The nanobody in this run covers a mixed patch of helix and loop on a small helix-turn-helix domain-containing protein from Planctomycetia. The patch offers a greasy, partly aromatic surface, a few positive charges, and loops with exposed backbone. Everything below, structures and outcomes alike, is computational prediction; none of it was measured in an assay.

Target sequence: MQSHNANVVPAAAALITVAELANLLGVSVRTVWRKESTGYLPHPVRIGGLVRWRRNEIMQWIEDGCPKPGKQ

Starting nanobody sequence: DVQLQASGGGSVQAGGSLRLSCVASQNISDFFSLGWYRQVPGSQRERVALIIAKRKFYAGSVEGRFTISRDNAKNSIYLQMNNLKPEDSAVYYCRASDDDDYWGQGTQVTVSS

Folding the sequences together gives this model.
Amino acid sequence: MQSHNANVVPAAAALITVAELANLLGVSVRTVWRKESTGYLPHPVRIGGLVRWRRNEIMQWIEDGCPKPGKQ
Amino acid sequence: DVQLQASGGGSVQAGGSLRLSCVASQNISDFFSLGWYRQVPGSQRERVALIIAKRKFYAGSVEGRFTISRDNAKNSIYLQMNNLKPEDSAVYYCRASDDDDYWGQGTQVTVSS
Repeated sequence: MQSHNANVVPAAAALITVAELANLLGVSVRTVWRKESTGYLPHPVRIGGLVRWRRNEIMQWIEDGCPKPGKQ
Repeated sequence: DVQLQASGGGSVQAGGSLRLSCVASQNISDFFSLGWYRQVPGSQRERVALIIAKRKFYAGSVEGRFTISRDNAKNSIYLQMNNLKPEDSAVYYCRASDDDDYWGQGTQVTVSS
């Protein structure tokens, strides 16, 4: 087994897809992509061709009142 | 260029109710999120209630006591505050947000025990 103990990501449920994020926010997937393109959302994790968001970051962001993230 | 005018604050005894209003100078259906926030001196502003599309989110401390609502025809956002507690005392600010953030001037809520 490939040993990546330092790379143990929180369970797969801790990363959410664009569809899951859209459902959580109650908006369309198109709206999520539009907000991502303008830097409105917490920064996603990009792994190869996959785009995901950390669930805990999204939940905290909502708790904080959807503050705009700092520039990267 | 978007103006938000908050009102409805005041002094009330614990257990009482207040309704806050926030009137926008343009159509509130144009905004991604609409919300109420509060701040006590020396603390960071905290989210009280938030609308994103048709979903509503509340701080745990106000769940079941406060209700956020909107009236698109009146370009208005409301916060109904029931069973108020002294810890609810703060300046309350409304926010309308899309690509940019717009904030109301605040309205003071004071709850005495």

Numbering is sequential along each chain, not a standard antibody scheme. On the target, Leu24, Leu25, Thr31, Lys35, Trp61 and Ile62 lie in helices, while Gly26, Val27, Tyr40, Leu41, Gly65, Cys66 and Lys68 lie in loops.

In the starting model, the binder's CDR1 residue Phe32 rested on target Thr31, Lys35 and Tyr40, with Ser33 hydrogen-bonded to Tyr40. In CDR2, Ile52 met Leu25, Arg55 bonded to the backbone of Asn23 and Leu24, and Phe57 covered Ile62. In CDR3, Arg95 bonded to the backbone of Gly65 and Cys66, Ser97 to Tyr40, and Asp98 and Asp99 formed salt bridges with Lys35. Framework residues Tyr37 and Arg47 held the Ile62 to Gly65 stretch. This design was the first parent.

## Mutant 1: p.Phe32Ile, p.Ser97Ile

Tagged p.Phe32Ile and p.Ser97Ile, the binder was predicted to bind the target less readily, so the parent stayed. In CDR1, Ile32 kept Lys35 and gained Leu25 and Cys66, but lost Thr31 and Tyr40. In CDR3, Ile97 only grazed Tyr40, where Ser97 had made a hydrogen bond. The whole pose shifted, and Tyr37 let go of Gly65. Part of the cost probably lay in isoleucine's inability to hydrogen-bond through its side chain, though the two replacements cannot be separated.

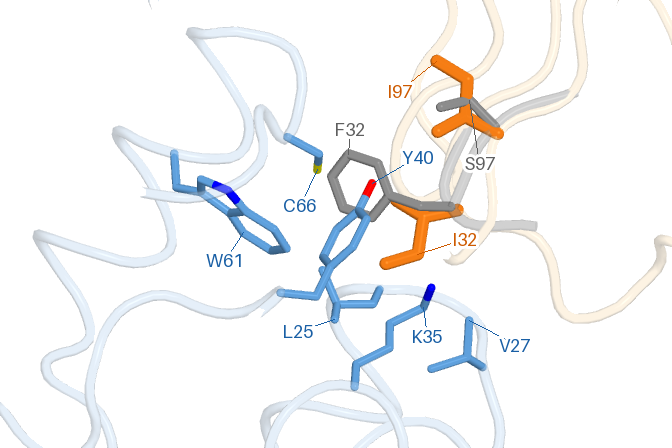
Close-up of p.Phe32Ile and p.Ser97Ile, old side chains gray, new ones orange and target residues Leu25, Val27, Lys35, Tyr40, Trp61 and Cys66 blue, with the old binder laid onto the new pose. These views use one predicted model apiece and draw its polar contacts as dashes; some don't hold up in repeat predictions, and the text doesn't count them.

## Mutant 2: p.Ser29Glu, p.Ser33Thr, p.Phe57Leu

Introducing p.Ser29Glu, p.Ser33Thr and p.Phe57Leu was expected to lower binding to the target by a wide margin, and the parent was kept. Ser29 had no steady contact to lose, Ser33 bonded to Tyr40, and Phe57 covered Ile62. No trustworthy placement emerged for the mutant, so its new contacts are unknown. Leucine is smaller than phenylalanine and has no ring, which may have thinned the cover over Ile62, but the blame cannot be divided among the three.

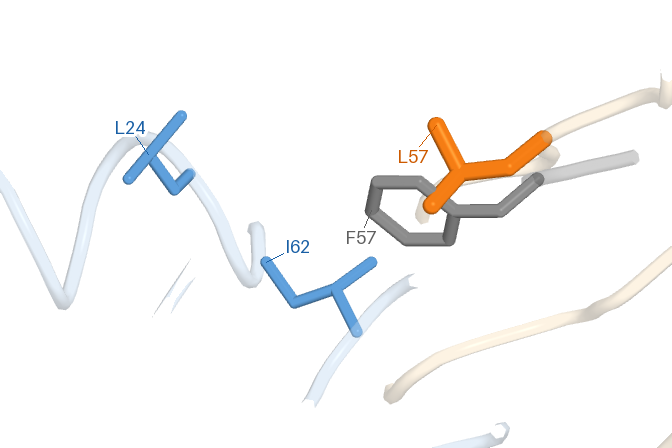
Close-up of p.Phe57Leu in CDR2, with target residues Leu24 and Ile62.

## Mutant 3: p.Ser33Ile, p.Ile52Phe, p.Asp98Ser

The model said that p.Ser33Ile, p.Ile52Phe and p.Asp98Ser together strengthened the interface with the target, and this mutant became the parent. Ile33 exchanged a hydrogen bond to Tyr40 for nonpolar contact with Tyr40 and Cys66. Phe52 kept Leu25 and added Val27, Trp61 and Cys66. Ser98 gave up the salt bridge with Lys35, keeping only a hydrogen bond from its own backbone. The larger aromatic side chain at 52 plausibly suited this greasy pocket, but the gain belongs to the trio.

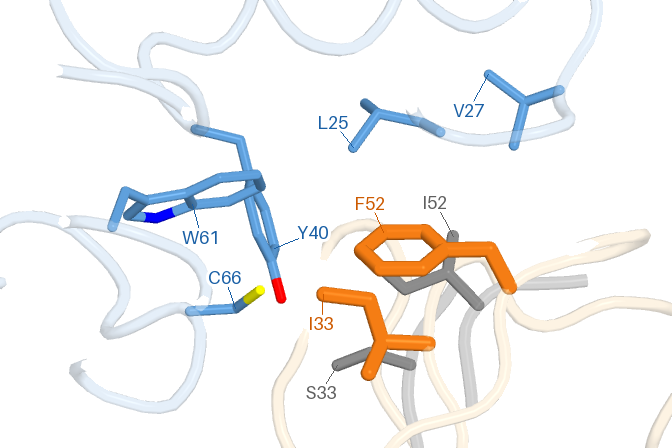
Close-up of p.Ile52Phe and p.Ser33Ile, with target residues Leu25, Val27, Tyr40, Trp61 and Cys66.

## Mutant 4: p.Lys54Asn, p.Arg95Gly, p.Ser98Glu

In the variant carrying p.Lys54Asn, p.Arg95Gly and p.Ser98Glu, recognition of the target was computed to be far poorer than in the parent, which was retained. Lys54 had lain against Gly26 in CDR2, Arg95 had bonded to Tyr40 and to the backbone of Gly65 and Cys66, and Ser98 had met Lys35. The mutant's pose could not be modelled reliably. Glycine has no side chain with which to replace arginine's hydrogen bonds, a likely but unisolated part of the loss.

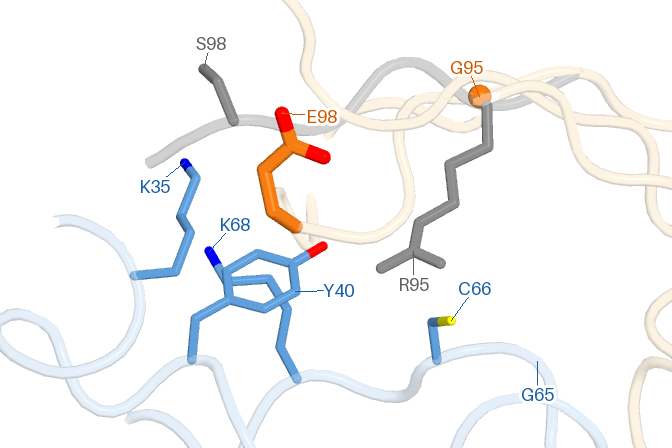
Close-up of p.Ser98Glu and p.Arg95Gly laid onto the earlier design's pose, with target residues Lys35, Tyr40, Gly65, Cys66 and Lys68.

## Mutant 5: p.Phe32Leu, p.Lys54Gln, p.Phe57Leu

Tagged p.Phe32Leu, p.Lys54Gln and p.Phe57Leu, the binder was predicted to bind the target much less readily, and the parent did not change. Phe32 had by then spread over Val27, Thr31, Lys35, Tyr40, Leu41 and Trp61, while Phe57 still covered Ile62 and Lys54 lay on Gly26. The mutant gave no dependable interface to inspect. Two aromatic rings were removed at once, which may have cost nonpolar contact; the share due to Lys54 is unknown.

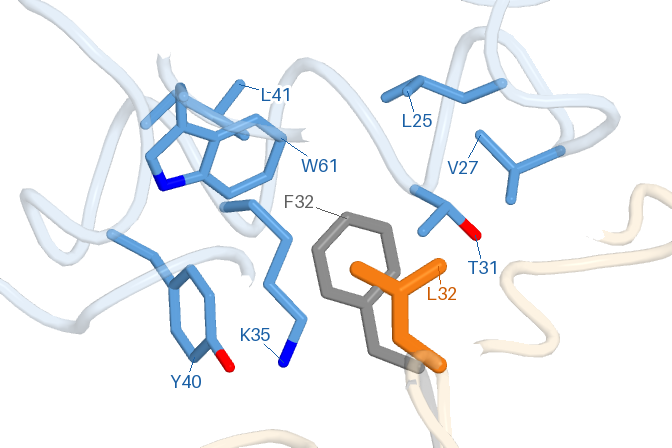
Close-up of p.Phe32Leu laid onto the earlier design's pose, with target residues Leu25, Val27, Thr31, Lys35, Tyr40, Leu41 and Trp61.

## Mutant 6: p.Phe52Val, p.Arg55Leu, p.Ser97Asp

Introducing p.Phe52Val, p.Arg55Leu and p.Ser97Asp was expected to lower binding to the target severely, so the parent remained. Phe52 had touched Leu25, Val27, Trp61 and Cys66; Arg55 had bonded to the backbone of Asn23; Ser97 had bonded to Tyr40. The new arrangement could not be placed with confidence. Valine is much smaller than phenylalanine, and leucine cannot hydrogen-bond through its side chain, so both CDR2 replacements may have contributed.

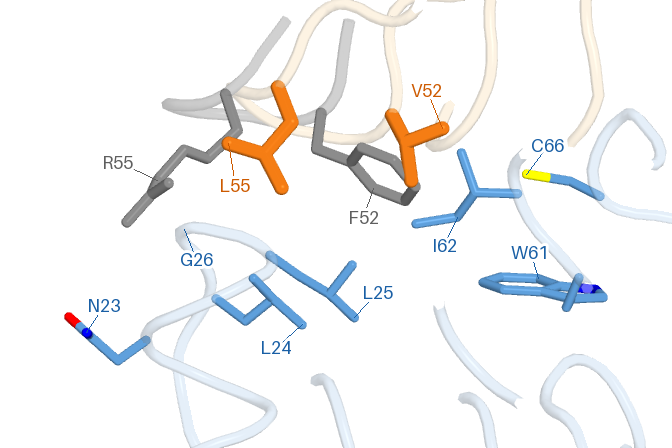
Close-up of p.Phe52Val and p.Arg55Leu, with target residues Asn23, Leu24, Leu25, Gly26, Trp61, Ile62 and Cys66.

## Mutant 7: p.Phe57Val, p.Asp101Gln

The model said that p.Phe57Val and p.Asp101Gln greatly weakened the interface with the target, and the parent was kept. Phe57 had covered Ile62, and Asp101, in CDR3, had rested against Lys68. No reliable pose was available for the mutant. Valine offers less surface than phenylalanine, and glutamine lacks the negative charge that suits a lysine neighbor; either change could have mattered.

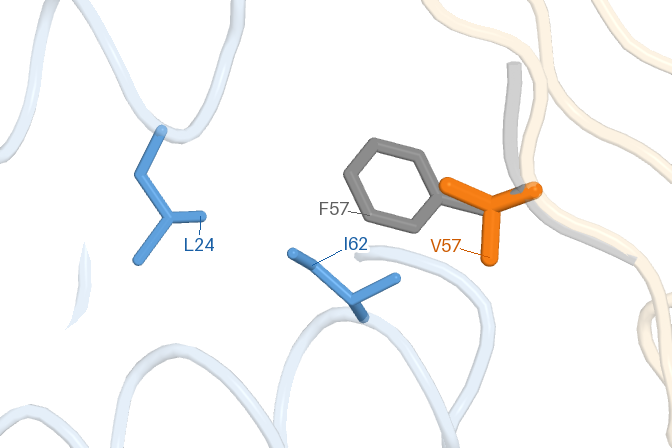
Close-up of p.Phe57Val laid onto the earlier design's pose, with target residues Leu24 and Ile62.

## Mutant 8: p.Ser98Asp

In the p.Ser98Asp variant, recognition of the target was computed to be improved over the parent, and the mutant took its place. This replacement restored the starting residue, now beside Ile33 and Phe52. Ser98 had reached Lys35 only through its backbone; Asp98 formed a salt bridge with it. Phe57 also gained Leu24, while Phe52 lost Trp61. As the only replacement made, aspartate can take the credit, probably through its charge opposite lysine.

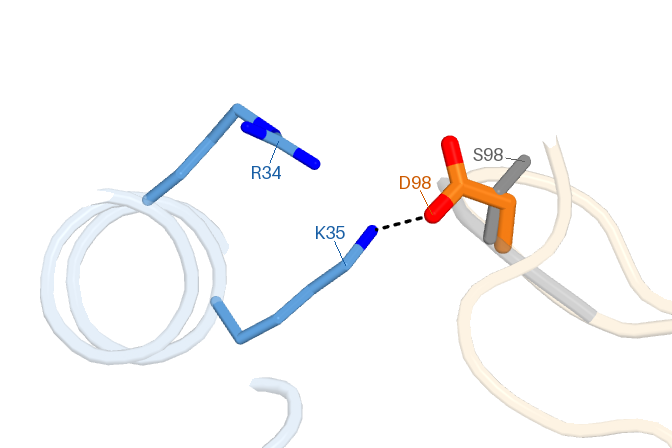
Close-up of p.Ser98Asp in CDR3, with target residues Arg34 and Lys35.

## Mutant 9: p.Ile33Val, p.Arg55Ser

Tagged p.Ile33Val and p.Arg55Ser, the binder was predicted to bind the target more readily, and it became the parent. Val33 only brushed Tyr40, where Ile33 had also touched Cys66. Ser55 bonded to the backbone of Leu24, Leu25 and Gly26, where Arg55 had bonded to Leu24 alone. Phe32 gained Leu25, and Arg47 lost its packing on Ile62. A small polar side chain seems well suited to this exposed backbone, though the pair was not split.

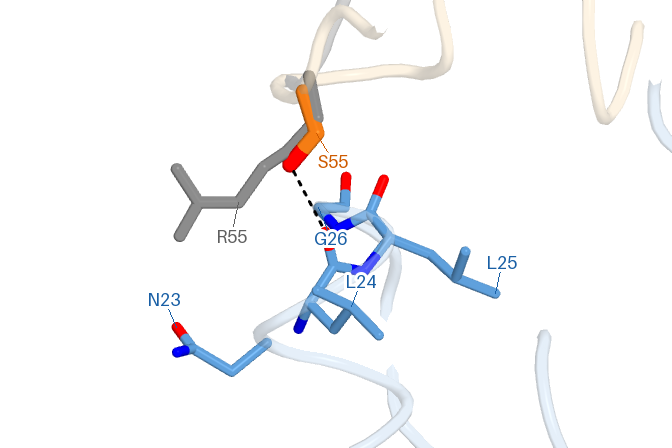
Close-up of p.Arg55Ser in CDR2, with target residues Asn23, Leu24, Leu25 and Gly26.

## Mutant 10: p.Phe31Leu, p.Ala53Gly

Introducing p.Phe31Leu and p.Ala53Gly was expected to lower binding to the target sharply, and the parent stayed in place. Residue 31 had no steady target contact before or after. Gly53 made only slight contact with Leu25, Gly26 and Val27, much as Ala53 had with the last two. Nearby, Phe52 exchanged Val27 for Trp61, and Lys54 lost its packing on Gly26. These modest shifts do not explain so large a drop.

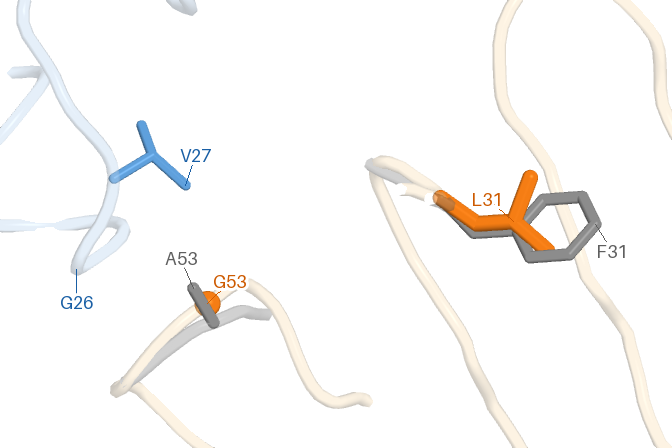
Close-up of p.Ala53Gly and p.Phe31Leu, with target residues Gly26 and Val27.

## Mutant 11: p.Ala53Tyr

The model said that p.Ala53Tyr weakened the interface with the target, so the parent was not replaced. Ala53 sat in CDR2 lightly touching Gly26 and Val27. Tyr53, despite its size, made only similarly light contact, adding Leu25. The extra bulk therefore brought little visible return, and the contacts do not show why binding was predicted to suffer.

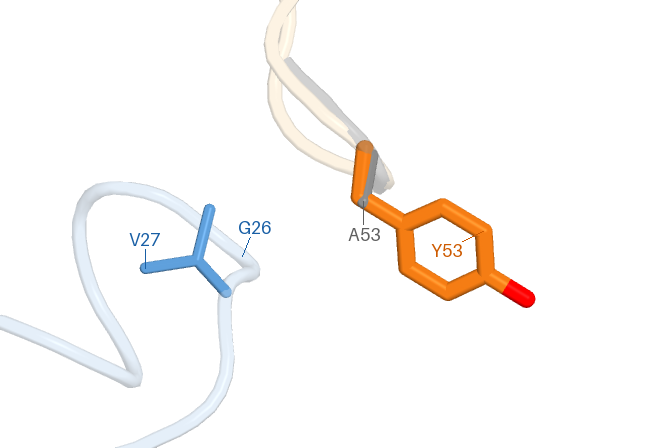
Close-up of p.Ala53Tyr in CDR2, with target residues Gly26 and Val27.

## Mutant 12: p.Phe31Leu, p.Phe52Val

In the variant with p.Phe31Leu and p.Phe52Val, recognition of the target was computed to be far poorer than in the parent, which was kept. Phe31 had no steady contact with the target, whereas Phe52 lay on Leu25, Val27 and Cys66. No pose of the mutant could be trusted. Valine's smaller surface at 52 is a reasonable suspect, but Phe31 changed too.

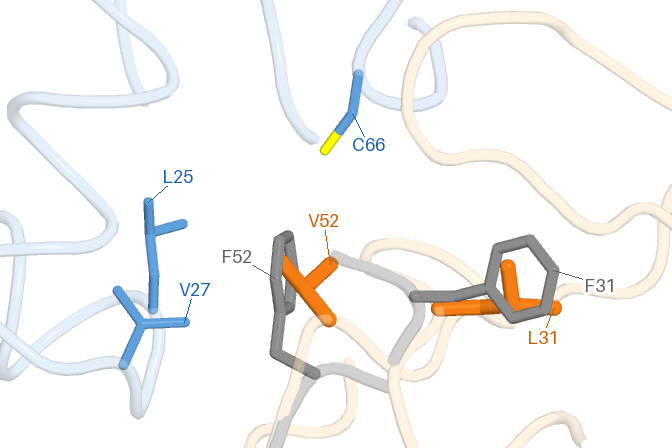
Close-up of p.Phe52Val and p.Phe31Leu, with target residues Leu25, Val27 and Cys66.

## Mutant 13: p.Phe32Val, p.Ser55Thr, p.Asp100Glu

Tagged p.Phe32Val, p.Ser55Thr and p.Asp100Glu, the binder was predicted to bind the target much less readily, leaving the parent unchanged. Phe32 had contacted Leu25, Thr31, Lys35, Tyr40, Leu41 and Trp61; Ser55 had bonded to the Leu24 to Gly26 backbone; Asp100 had only skimmed Lys68. The mutant's interface could not be resolved. Valine is too small to cover what phenylalanine covered, perhaps the main cost, though all three changed together.

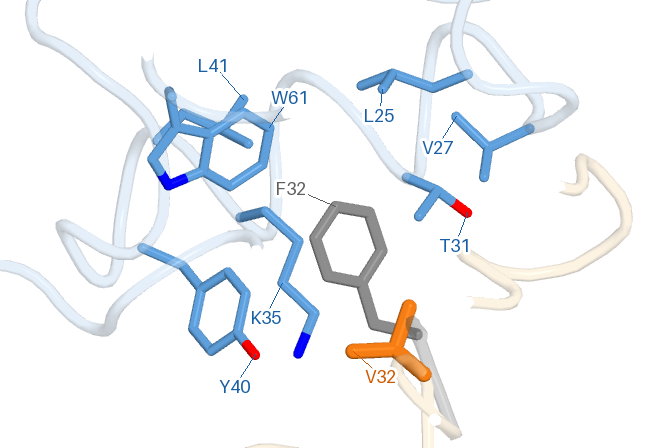
Close-up of p.Phe32Val in CDR1, with target residues Leu25, Val27, Thr31, Lys35, Tyr40, Leu41 and Trp61.

## Mutant 14: p.Lys54Thr, p.Arg95Ile

Introducing p.Lys54Thr and p.Arg95Ile was expected to lower binding to the target heavily, and the parent was retained. Lys54 had packed on Gly26, with a hydrogen bond between the two backbones. Arg95 had bonded to Tyr40 and to the backbone of Gly65 and Cys66. No firm pose was found for the mutant. Isoleucine's side chain cannot make those hydrogen bonds, a likely factor alongside the unresolved effect of Lys54.

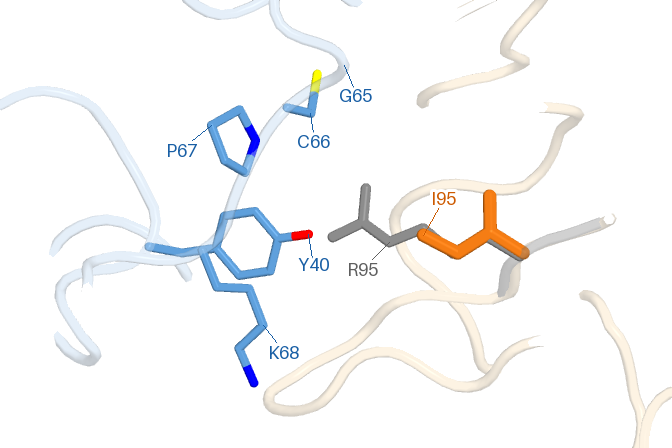
Close-up of p.Arg95Ile laid onto the earlier design's pose, with target residues Tyr40, Gly65, Cys66, Pro67 and Lys68.

## Mutant 15: p.Phe52Trp, p.Phe57Leu

The model said that p.Phe52Trp and p.Phe57Leu greatly weakened the interface with the target, so the parent held. Trp52 kept Leu25 and reached Ile62, but lost Val27 and Cys66. Leu57 kept Ile62 and met Glu63, but lost Leu24. Phe32 also left Thr31 and Leu41, and Tyr37 lost its bond to Gly65. Tryptophan's greater bulk may have fitted poorly at 52, though leucine at 57 could equally have contributed.

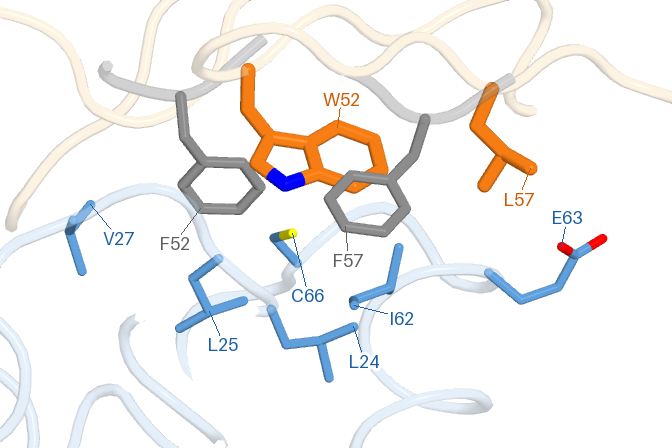
Close-up of p.Phe52Trp and p.Phe57Leu, with target residues Leu24, Leu25, Val27, Ile62, Glu63 and Cys66.

## Mutant 16: p.Phe52Leu, p.Ser55Lys, p.Phe57Leu

In the variant with p.Phe52Leu, p.Ser55Lys and p.Phe57Leu, recognition of the target was computed to be far poorer than in the parent, which stayed. Leu52 held only Cys66, losing Leu25 and Val27. Lys55 still bonded to backbone, now at Asn23 and Leu24, and Leu57 barely reached Ile62. Lys54 lost its contacts with Gly26. The loss of two aromatic side chains probably thinned the nonpolar contact, with the effect of Lys55 unresolved.

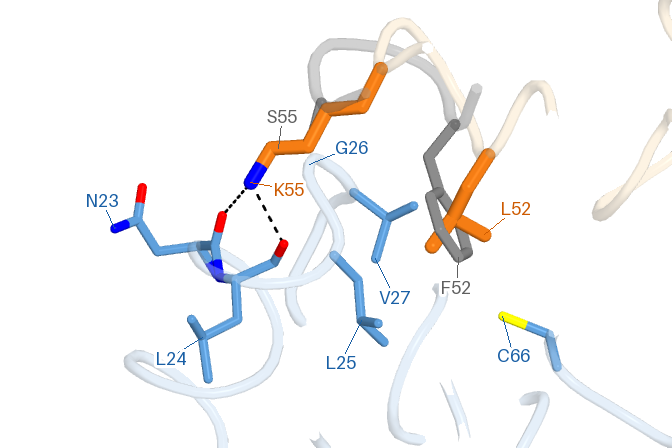
Close-up of p.Ser55Lys and p.Phe52Leu, with target residues Asn23, Leu24, Leu25, Gly26, Val27 and Cys66.

## Mutant 17: p.Ala53Gly

Tagged p.Ala53Gly alone, the binder was predicted to bind the target less readily, and the parent was kept. Gly53 touched Leu25, Gly26 and Val27 lightly; Phe52 moved from Val27 to Trp61, and Lys54 lost its packing on Gly26. The same shifts accompanied the larger predicted drop when p.Phe31Leu was also present, which suggests that Phe31 matters despite having no steady contact. Glycine's added flexibility may have loosened this part of CDR2.

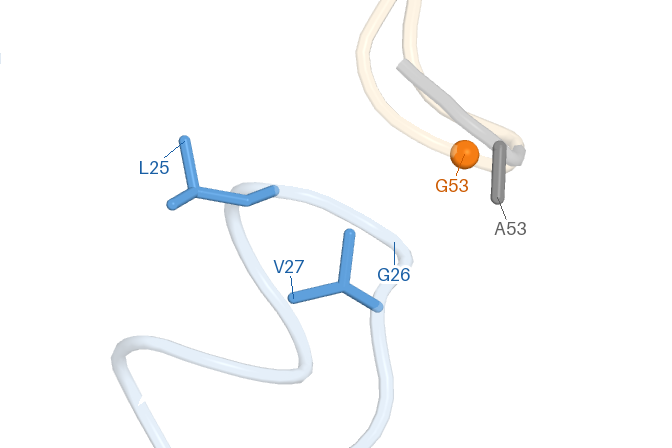
Close-up of p.Ala53Gly in CDR2, with target residues Leu25, Gly26 and Val27.

## The best design

The best design overall was the mutant that introduced p.Ile33Val and p.Arg55Ser. Relative to the start it carries p.Ser33Val, p.Ile52Phe and p.Arg55Ser, with Asp98 back in place, and it was predicted to bind far more readily than the starting nanobody.

Final nanobody sequence: DVQLQASGGGSVQAGGSLRLSCVASQNISDFFVLGWYRQVPGSQRERVALIFAKSKFYAGSVEGRFTISRDNAKNSIYLQMNNLKPEDSAVYYCRASDDDDYWGQGTQVTVSS

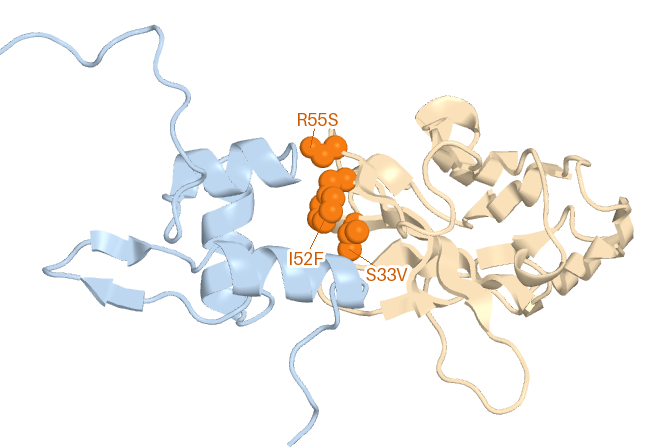
The whole final complex, target pale blue and binder pale orange, with the side chains that differ from the start as orange spheres.

## What this target wants from a binder

The predictions favor an aromatic, nonpolar core. Phenylalanine at 32, 52 and 57 covered the surface around Leu24, Leu25, Val27, Trp61, Ile62 and Cys66. Smaller aliphatic replacements at these positions always accompanied a predicted loss, as did tryptophan at 52, but never as single changes. Position 33 accepted isoleucine and then valine within improving combinations.

Around that core, the predictions favor well-placed polarity. Aspartate at 98 has the clearest support, since it beat serine on its own opposite Lys35; Asp99, never varied, met the same lysine. Arg95 is best kept for its bonds to Tyr40 and the Gly65 to Cys66 backbone, and Ser97 for its bond to Tyr40, although their replacements were tested only in company. Serine at 55 suited the Leu24 to Gly26 backbone, while leucine, threonine and lysine there appeared only in losing combinations.

Alanine is favored at 53, where both glycine and tyrosine alone were predicted to bind less well. Lys54, Phe31 and Asp101 are also safer left alone, with the caveat that each was changed only alongside something else. Above all, the predictions advise against trimming the aromatic side chains or giving up the hydrogen bonds to exposed backbone.